# Designing an antibody surface for PhoB

PhoB is a transcriptional regulator of the phosphate regulon in Gammaproteobacteria, and the sequence used here may represent a single domain. The site in question spans parts of its helices, a strand and several loops. The binder is an antibody Fv.

Target sequence: MILALHRVMTGDNPLDMGPTEFKLLHFFMTHPERVYSREQLLNHVWGTNVYVEDRTVDVHIRRLRKALEHSGHDRMVQTVRGTGYRFSTRF

Starting design: VH: QVQLVQSGAEVKKPGSSVKVSCKASGGRFSISFFSWVRQAPGQGLEWMGRIFPVFGDTNYAQKFQGRVTITADKSTSTAYMELSSLRSEDTAVYYCARGPDFGLSFFLVNTMDVWGQGTAVTVSS VL: DIQMTQSPSSLSASVGDRVTITCRASQSISRYLSWYQQKPGKAPKLLIYAASTLQSGVPSRFSGSGSGTDFTLTITSLQPEDFATYYCQQALETPITFGQGTKVEIK

Structure prediction before any mutation:
């Protein structure tokens, strides 16, 4: 997966984002309107065999939001305080 | 403009397999979802499954799990659907359909904005 | 799986009429609903996504409304070219599911 996504942005990634941010966005867009904890996001996006800290998720969420800012879509990546993150098309 | 062109009509015997191709032009093949939807004569639309080519991941409707295989060849921008163990009930028009390029519209992930012309598959003894 | 039920199965109307087609989901799908038009012998064509957003190139006489479980497609001044079958489709999750279709016949 990462190999297929690496530098996809030169041909296939119109948002010019890193492979982890692209994978995170893909997960969110295919699972909208549901809240995911940091642990759940680690498991789904990084996999169950990778030992990274929960705060790593926060770093990549911030990078994802940054990549989406120019189109205004960063607002769809929502923090649910005390719980995790959600992708939502509601205002 | 994005276009999807499918392979031609097929007549098959029960128990055999069919593989339908869907050549995409325009858009970015690797980052669009490609779905296969069939329609039996006089019936509604039935989603079979889809692929996201850059990841190669697939999702199939349970009814077709074990009989359908959806693949993509990024070098030729072509999606494929193979249905095995064909029965007369599989007689239908098979459509490929895509969602837009992943980065262009976040709201259309599970919506199909471009459709192929359809491929008629007839299963008869 | 999310079941989609359309009503009516068919209808007849005159050019210029207001036509309303309804679609009900078996569970809430928020605004993740699309409408398609299909003419005989042709592939479906996307009309509306996100319950109420018109696809580019679709005439403004088509409109969509609803959220949750109940959705409506409206044609405010039926034209001869609107003779077709219409399908709703939930766009929340896989497996993707469609309503059974509504055939609109022009008198």
């Amino acid at each position: 997966m990462i190999l297929a996504l690496h530098r996809v942005m030169t041909g296939d990634n119109p948002l010019d984002m890193g492979p982890t941010e692209f994978k995170l966005l893909h997960f969110f867009m295919t699972h909208p309107e549901r809240v995911y904890s940091r642990e759940q996001l680690l498991n789904h996006v990084w996999g169950t065999n990778v030992y990274v800290e929960d705060r790593t998720v926060d770093v990549h969420i911030r990078r994802l939001r940054k990549a989406l800012e120019h189109s205004g879509h960063d607002r769809m990546v929502q923090t649910v305080r005390g719980t995790g993150y959600r992708f939502s098309t509601r205002f | 403009q994005v276009q999807l062109v499918q392979s031609g009509a097929e007549v098959k015997k029960p128990g055999s397999s069919v593989k339908v191709s869907c050549k995409a032009s325009g858009g970015r093949f690797s980052i669009s979802f490609f779905s296969w939807v069939r329609q039996a004569p006089g019936q509604g639309l039935e989603w079979m499954g889809r692929i996201f080519p850059v990841f190669g991941d697939t999702n199939y409707a349970q009814k077709f799990q074990g009989r359908v295989t959806i693949t993509a060849d990024k070098s030729t921008s072509t999606a494929y659907m193979e249905l095995s163990s064909l029965r007369s009930e599989d007689t239908a028009v098979y459509y490929c359909a895509r969602g837009p390029d992943f980065g262009l519209s976040f709201f259309l992930v599970n919506t199909m904005d471009v459709w192929g012309q359809g491929t008629a598959v007839t299963v008869s003894s | 799986d999310i079941q989609m039920t359309q009503s009516p199965s068919s209808l007849s109307a005159s050019v210029g009429d207001r036509v309303t087609i309804t679609c009900r989901a078996s569970q809430s799908i928020s605004r993740y609903l699309s409408w398609y038009q299909q003419k005989p012998g042709k592939a479906p064509k996307l009309l509306i996504y996100a319950a109420s957003t018109l696809q580019s190139g679709v005439p403004s006489r088509f409109s969509g409304s609803g959220s949750g479980t109940d959705f409506t497609l409206t044609i405010t001044s039926l034209q001869p070219e609107d003779f077709a079958t219409y399908y709703c489709q939930q766009a929340l999750e896989t497996p993707i599911t469609f309503g059974q279709g509504t055939k609109v016949e022009i008198k």

Numbering runs sequentially along each chain. Binder residues are marked heavy or light, and each candidate is compared with the working design, the best so far. All structures and effects on binding are computed predictions, unchecked by experiment.

## The heavy and light CDR loops

Problem: What does heavy F102D with light L92R do, placing charges in CDR-H3 and CDR-L3?

Solution: This candidate ranks lower than the start. Neither can be placed reliably on PhoB, so no contacts explain the difference.

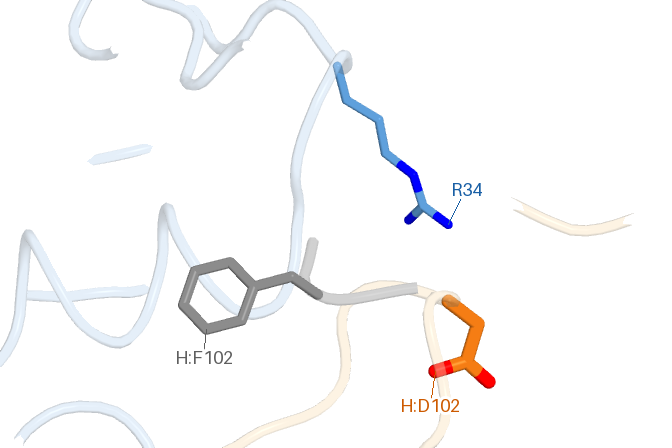
Heavy F102D near target Arg34 in superimposed models, with the old side chain gray, the new one orange and target residues blue. These views use one predicted model apiece and draw its polar contacts as dashes; a bond that most other predictions lack is treated as absent in the text.

Problem: How does heavy F33H/D57N fare, making a CDR-H1 ring more polar and neutralizing an acid in CDR-H2?

Solution: It is inferior by the score. Its position on the target remains uncertain, leaving the cause unknown.

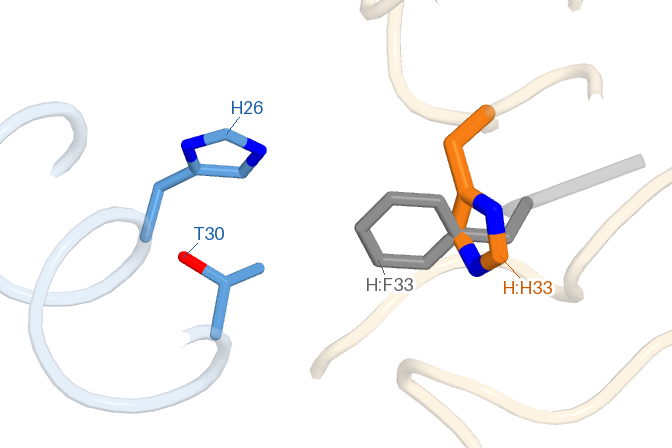
Heavy F33H with target His26 and Thr30.

Problem: What follows from heavy F52Y in CDR-H2, combined with light Y32A/L92K in CDR-L1 and CDR-L3?

Solution: The combination ranks lower. It adds a hydroxyl, removes a ring and introduces a charge, without yielding a dependable pose.

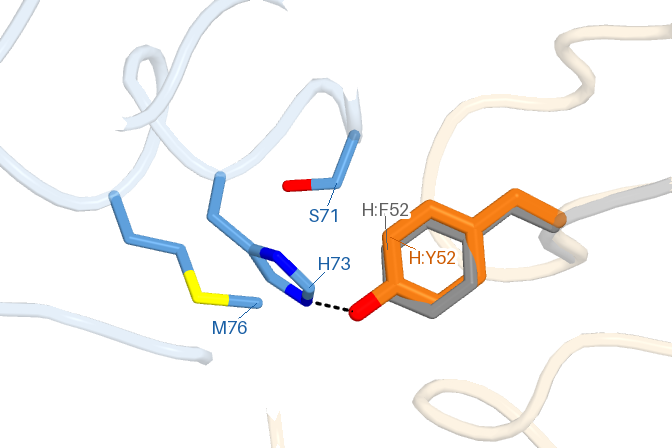
Heavy F52Y, superimposed near target Ser71, His73 and Met76.

Problem: What about heavy F33H/G103L, which pairs the CDR-H1 histidine with a bulkier CDR-H3 residue?

Solution: The score finds it inferior. Replacing glycine restricts the backbone, but with docking unresolved, we cannot tell whether that matters.

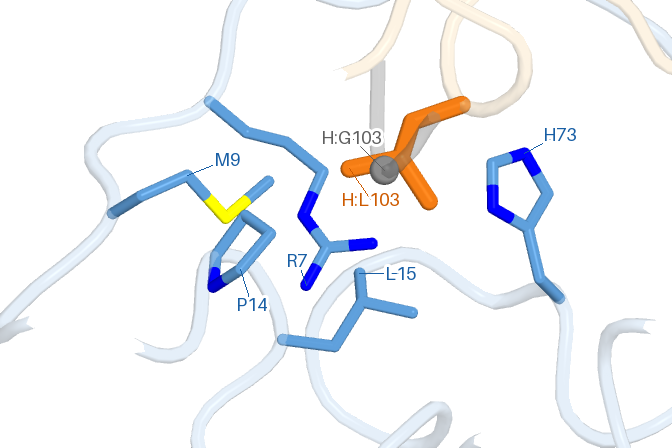
Heavy G103L with target Arg7, Met9, Pro14, Leu15 and His73.

Problem: How does heavy I31H/F55Y compare, adding polar groups to CDR-H1 and CDR-H2?

Solution: It ranks lower, again without a trustworthy interface to interpret. The start remains the working design.

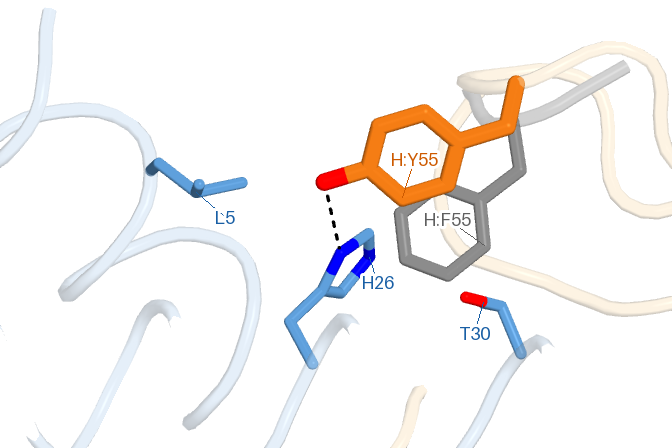
Heavy F55Y, superimposed near target Leu5, His26 and Thr30.

Problem: What happens with heavy V54F/F102D/V109P, one mutation in CDR-H2 and two in CDR-H3?

Solution: This candidate ranks higher and becomes the working design. A credible pose now emerges. Heavy Phe54 lies against target Asp12, Asn13 and Phe22, heavy Pro109 meets target Met29 and Thr30, and heavy Asp102 has no consistent partner. The new ring plausibly supplies useful nonpolar surface, though the three mutations cannot be credited separately.

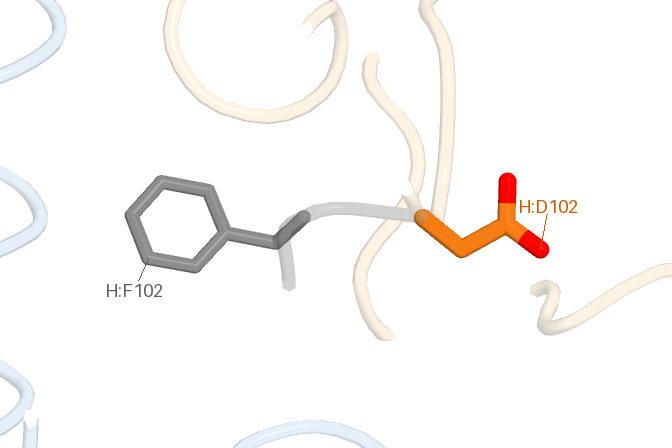
Heavy F102D in superimposed models, with no target residue near enough to draw.

## Around the target's helices

Problem: What is the effect of heavy I31L/L108K with light L92I, spread over CDR-H1, CDR-H3 and CDR-L3?

Solution: The candidate is far inferior by the score. In the working design, heavy Ile31 touches target Met9, heavy Leu108 rests on target Thr89, and light Leu92 grazes target Pro32. Afterward, the pose is uncertain. Introducing lysine's charge at a packing position may be costly, but the two changes in branching could also contribute.

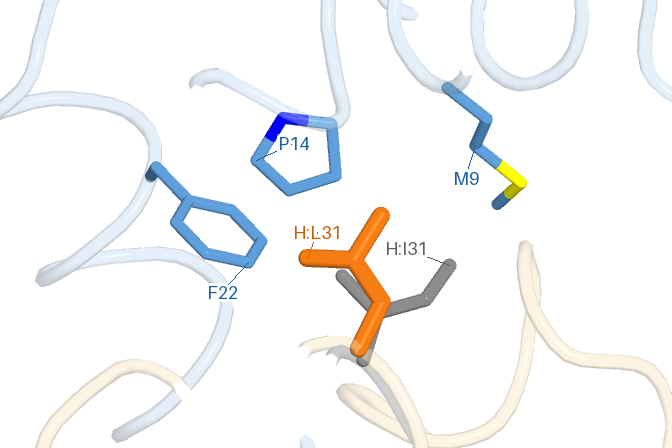
Heavy I31L, superimposed near target Met9, Pro14 and Phe22.

Problem: Where does heavy F52Y/P109R land, with a hydroxyl in CDR-H2 and a positive charge in CDR-H3?

Solution: It ranks far lower and has no reliable placement. Heavy Phe52 originally sits against target Phe22 and His26, and heavy Pro109 against target Met29 and Thr30. Both new side chains are larger and more polar, so either might crowd its patch or be difficult to remove from water.

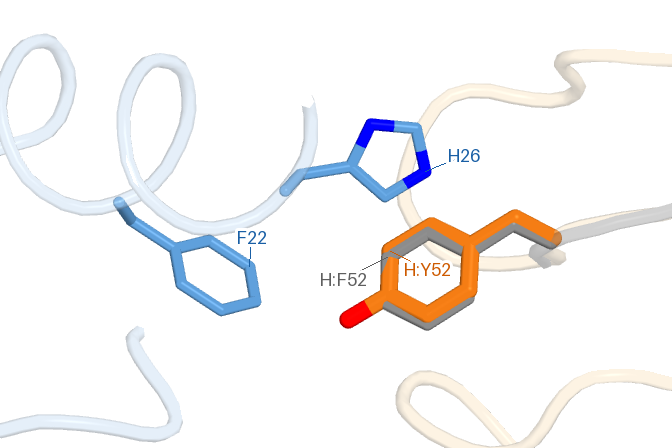
Heavy F52Y, superimposed near target Phe22 and His26.

Problem: How does heavy F55V/F107M with light A50M perform, removing rings from CDR-H2 and CDR-H3 while enlarging a CDR-L2 residue?

Solution: By the score it is inferior, and its pose is unresolved. In the working design, heavy Phe55 covers target Phe22, Lys23 and His26. Heavy Phe107 nestles among target Leu5, Leu25, Met29, Leu68, His73, Met76 and Phe87, while light Ala50 makes no lasting contact. Short valine and flexible methionine may fill these spaces less well than flat rings do.

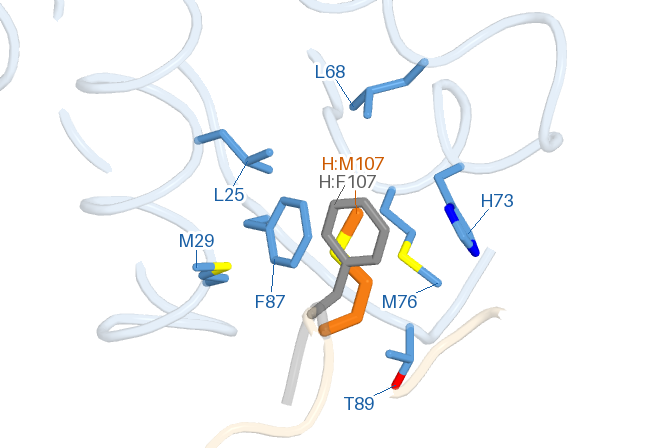
Heavy F107M with target Leu25, Met29, Leu68, His73, Met76, Phe87 and Thr89.

Problem: What comes of heavy F54W/D101P, enlarging a CDR-H2 ring and replacing a CDR-H3 acid with proline?

Solution: The pair is superior by the score and is carried forward. Heavy Trp54 keeps target Phe22, but not phenylalanine's contacts with target Asp12 and Asn13. Heavy Pro101 gives up aspartate's faint touch on target Met9, and heavy Leu108 leaves target Thr89. These losses do not explain the gain. The broader ring may fit better, or proline may steady the loop.

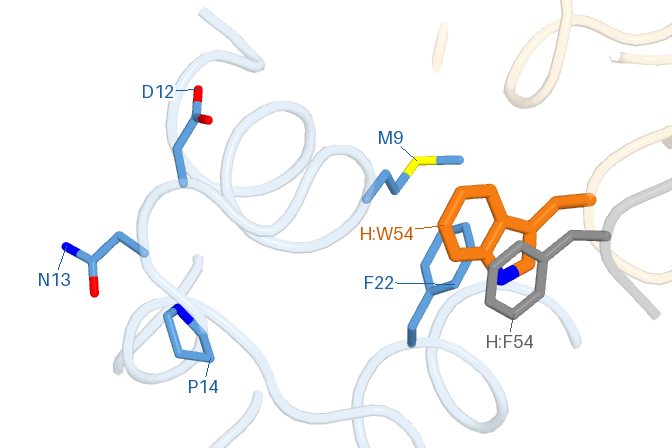
Heavy F54W with target Met9, Asp12, Asn13, Pro14 and Phe22.

Problem: How do the chemically conservative mutations heavy F55L/D57E, in CDR-H2, and light L92I fare together?

Solution: They rank far lower, leaving no dependable pose. Beforehand, heavy Phe55 contacts target Phe22, Lys23 and His26, and heavy Asp57 hydrogen-bonds to that same histidine. Light Leu92 only brushes target Pro32 and Glu33. Leucine lacks the flat face and glutamate moves the charge outward, so conserving chemical class may not conserve the fit.

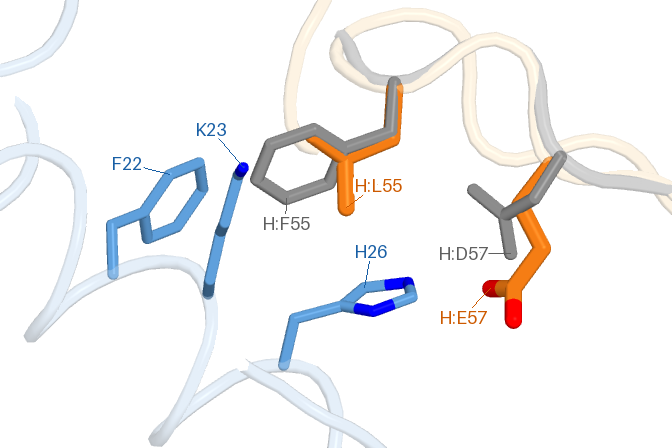
Heavy F55L/D57E, superimposed near target Phe22, Lys23 and His26.

Problem: What does heavy F33Y/F52G/F106I do, replacing one phenylalanine in each heavy CDR?

Solution: This candidate is far inferior by the score, and its docking is uncertain. In the working design, heavy Phe33 meets target His26, Met29 and Thr30, heavy Phe52 meets target Phe22 and His26, and heavy Phe106 meets target Leu5 and Met29. Glycine removes a whole side chain, probably leaving a gap, although the other mutations may share responsibility.

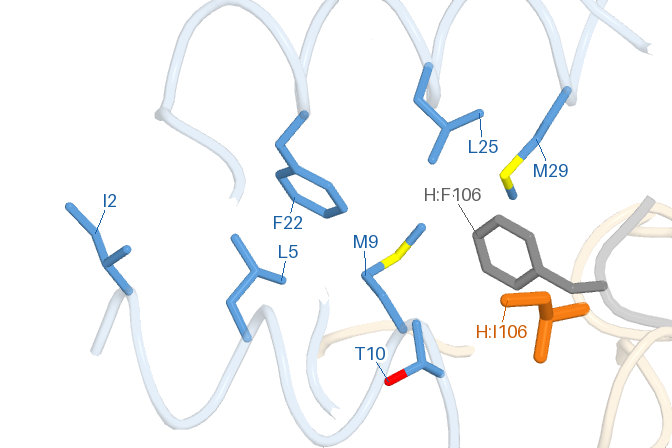
Heavy F106I with target Ile2, Leu5, Met9, Thr10, Phe22, Leu25 and Met29.

Problem: What happens when heavy P109V alone restores the original CDR-H3 residue?

Solution: It ranks higher and becomes the working design. Valine keeps proline's contacts with target Met29 and Thr30, while heavy Phe33 loses touch with target Met29, so the contacts offer no clear reason. Valine may allow a more comfortable backbone while staying compact and nonpolar. Proline's place in an earlier successful combination does not make it the preferred residue here.

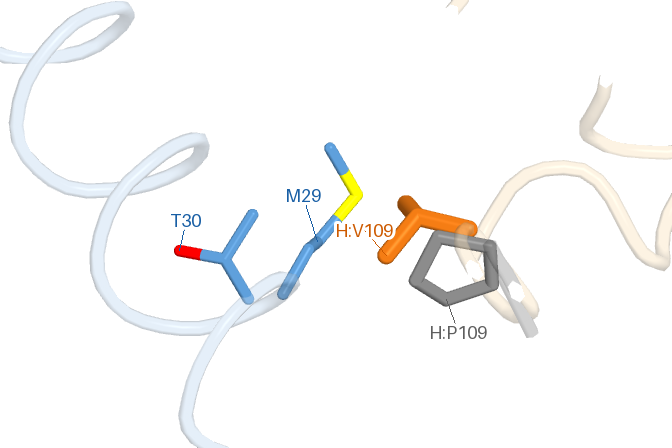
Heavy P109V with target Met29 and Thr30.

## The target's loops and the heavy-chain rings

Problem: How does heavy R28W with light A50L compare, adding hydrophobic bulk to CDR-H1 and CDR-L2?

Solution: It ranks lower. Heavy Trp28 contacts target His6, whereas arginine contacts target Met9. Light Leu50 only skims target Thr89, whereas alanine sits against target Phe91. Light Arg31 and Tyr32 also lose Phe91, although light Ser30 gains a hydrogen bond to target Arg90. One reading is that leucine crowds Phe91 out of its place, but the tryptophan's effect is not separated.

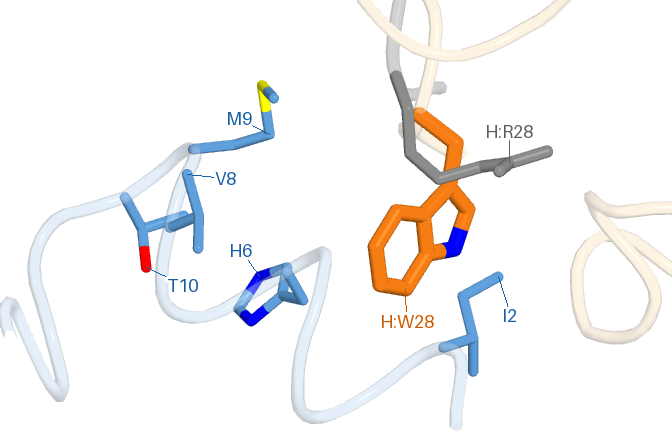
Heavy R28W with target Ile2, His6, Val8, Met9 and Thr10.

Problem: What results from heavy F52W with light Y32L, enlarging a CDR-H2 ring and removing one from CDR-L1?

Solution: The score finds this pair far inferior, and the pose becomes unreliable. Light Tyr32 normally lies against target Pro32, Glu33, Thr89 and Phe91, hydrogen-bonding to Glu33 and Thr89. Leucine offers neither its ring nor its hydroxyl. Tryptophan may also be too large for heavy Phe52's place beside target Phe22 and His26.

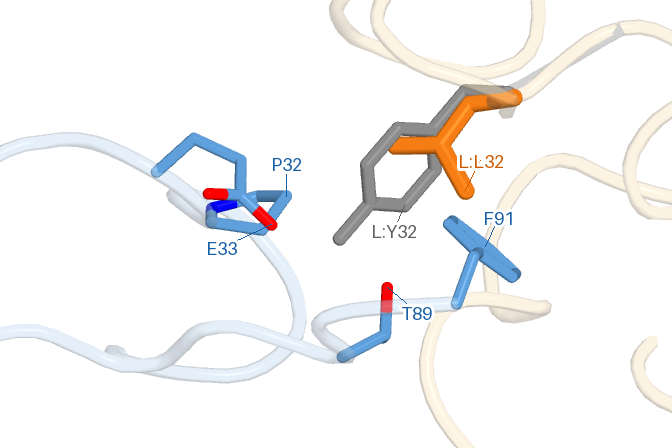
Light Y32L, superimposed near target Pro32, Glu33, Thr89 and Phe91.

Problem: Where does heavy F33L/G103D/F107Y stand, with leucine in CDR-H1 and added polarity in CDR-H3?

Solution: It ranks far lower, and the antibody shifts. Heavy Leu33 only grazes target His26 and Thr30, and heavy Asp103 trades glycine's faint touch on target Met9 for one on target Ile2. Heavy Tyr107 retains target Thr89 but loses Met29, His73, Met76 and Phe87, suggesting that its hydroxyl may not suit this largely nonpolar pocket.

Heavy Phe106 picks up target Met76 and Phe87, and heavy Ile31 gains target Met9. However, light Arg31 and Tyr32 lose target Phe91, and Tyr32 no longer packs against target Thr89. Any of the three mutations could drive this rearrangement.

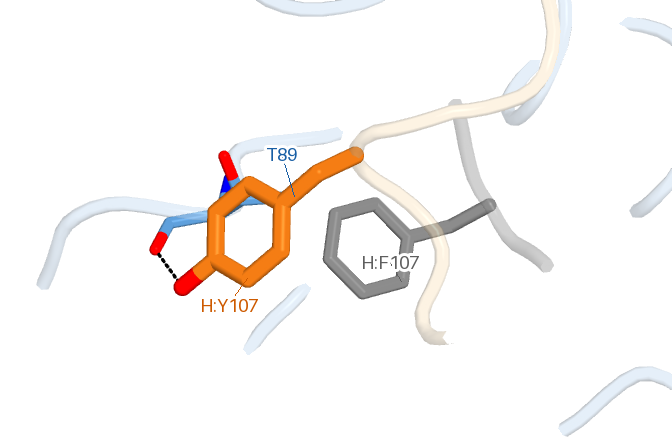
Heavy F107Y, superimposed near target Thr89.

Problem: What does heavy F52Q do alone, exchanging a CDR-H2 ring for an amide?

Solution: It is far inferior by the score. Glutamine keeps target His26 but loses target Phe22, and the pose moves. This isolated mutation suggests that a nonpolar ring matters here. Tyrosine, glycine and tryptophan at this position also appear only in lower-ranking candidates, consistent with a close fit for phenylalanine, though each comes with other mutations.

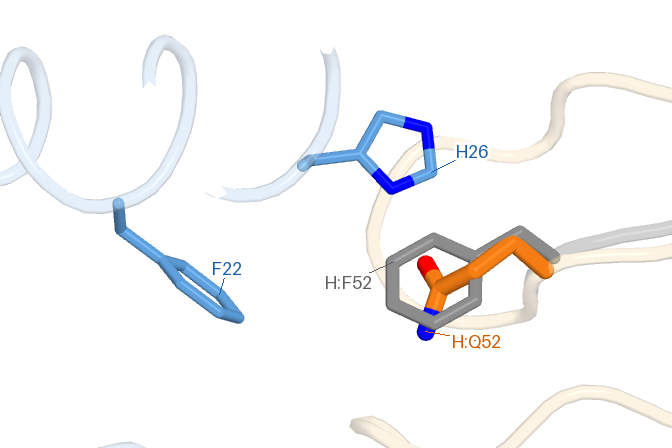
Heavy F52Q with target Phe22 and His26.

## The whole interface

The best design carries heavy V54W/D101P/F102D and an unchanged light chain. It ranks far higher than the start, with a predicted interface of moderate confidence.

Final design: VH: QVQLVQSGAEVKKPGSSVKVSCKASGGRFSISFFSWVRQAPGQGLEWMGRIFPWFGDTNYAQKFQGRVTITADKSTSTAYMELSSLRSEDTAVYYCARGPPDGLSFFLVNTMDVWGQGTAVTVSS VL: DIQMTQSPSSLSASVGDRVTITCRASQSISRYLSWYQQKPGKAPKLLIYAASTLQSGVPSRFSGSGSGTDFTLTITSLQPEDFATYYCQQALETPITFGQGTKVEIK

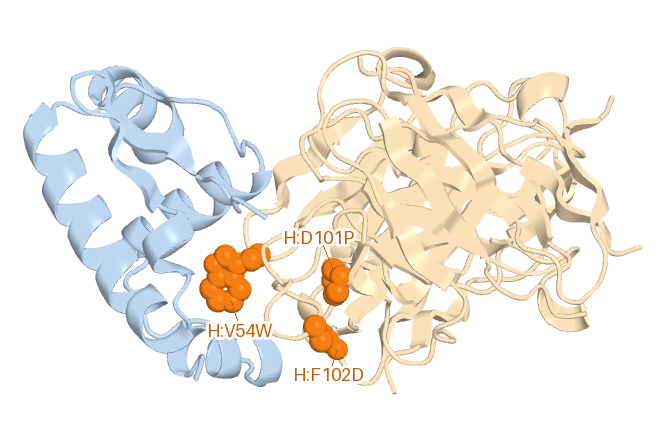
The final complex, with the target pale blue, the binder pale orange and side chains differing from the start as orange spheres.

The predictions favor aromatic side chains along the target's helices. Heavy Phe52, Trp54 and Phe55 gather around target Phe22, with Trp54 also reaching target Pro14, while heavy Phe33, Phe52 and Phe55 surround target His26. Heavy Phe107 occupies the pocket of target Met29, His73, Met76 and Phe87, flanked by heavy Phe106 and Leu104, whose backbone hydrogen-bonds to His73. Compact heavy Val109 suits target Met29 and Thr30.

At the target's loops, the models favor a mix of packing and polar bonds. Light Tyr32 hydrogen-bonds to target Glu33 and Thr89 and joins light Arg31 and small light Ala50 around target Phe91. Light Glu93 forms a salt bridge with target Arg34.

The predictions argue against shrinking the central rings or making them more polar, putting a charge at heavy 108 or 109, and adding bulk at light 50. Most of these cautions rest on combined mutations. The clearest predicted preferences are phenylalanine over glutamine at heavy 52 and valine over proline at heavy 109.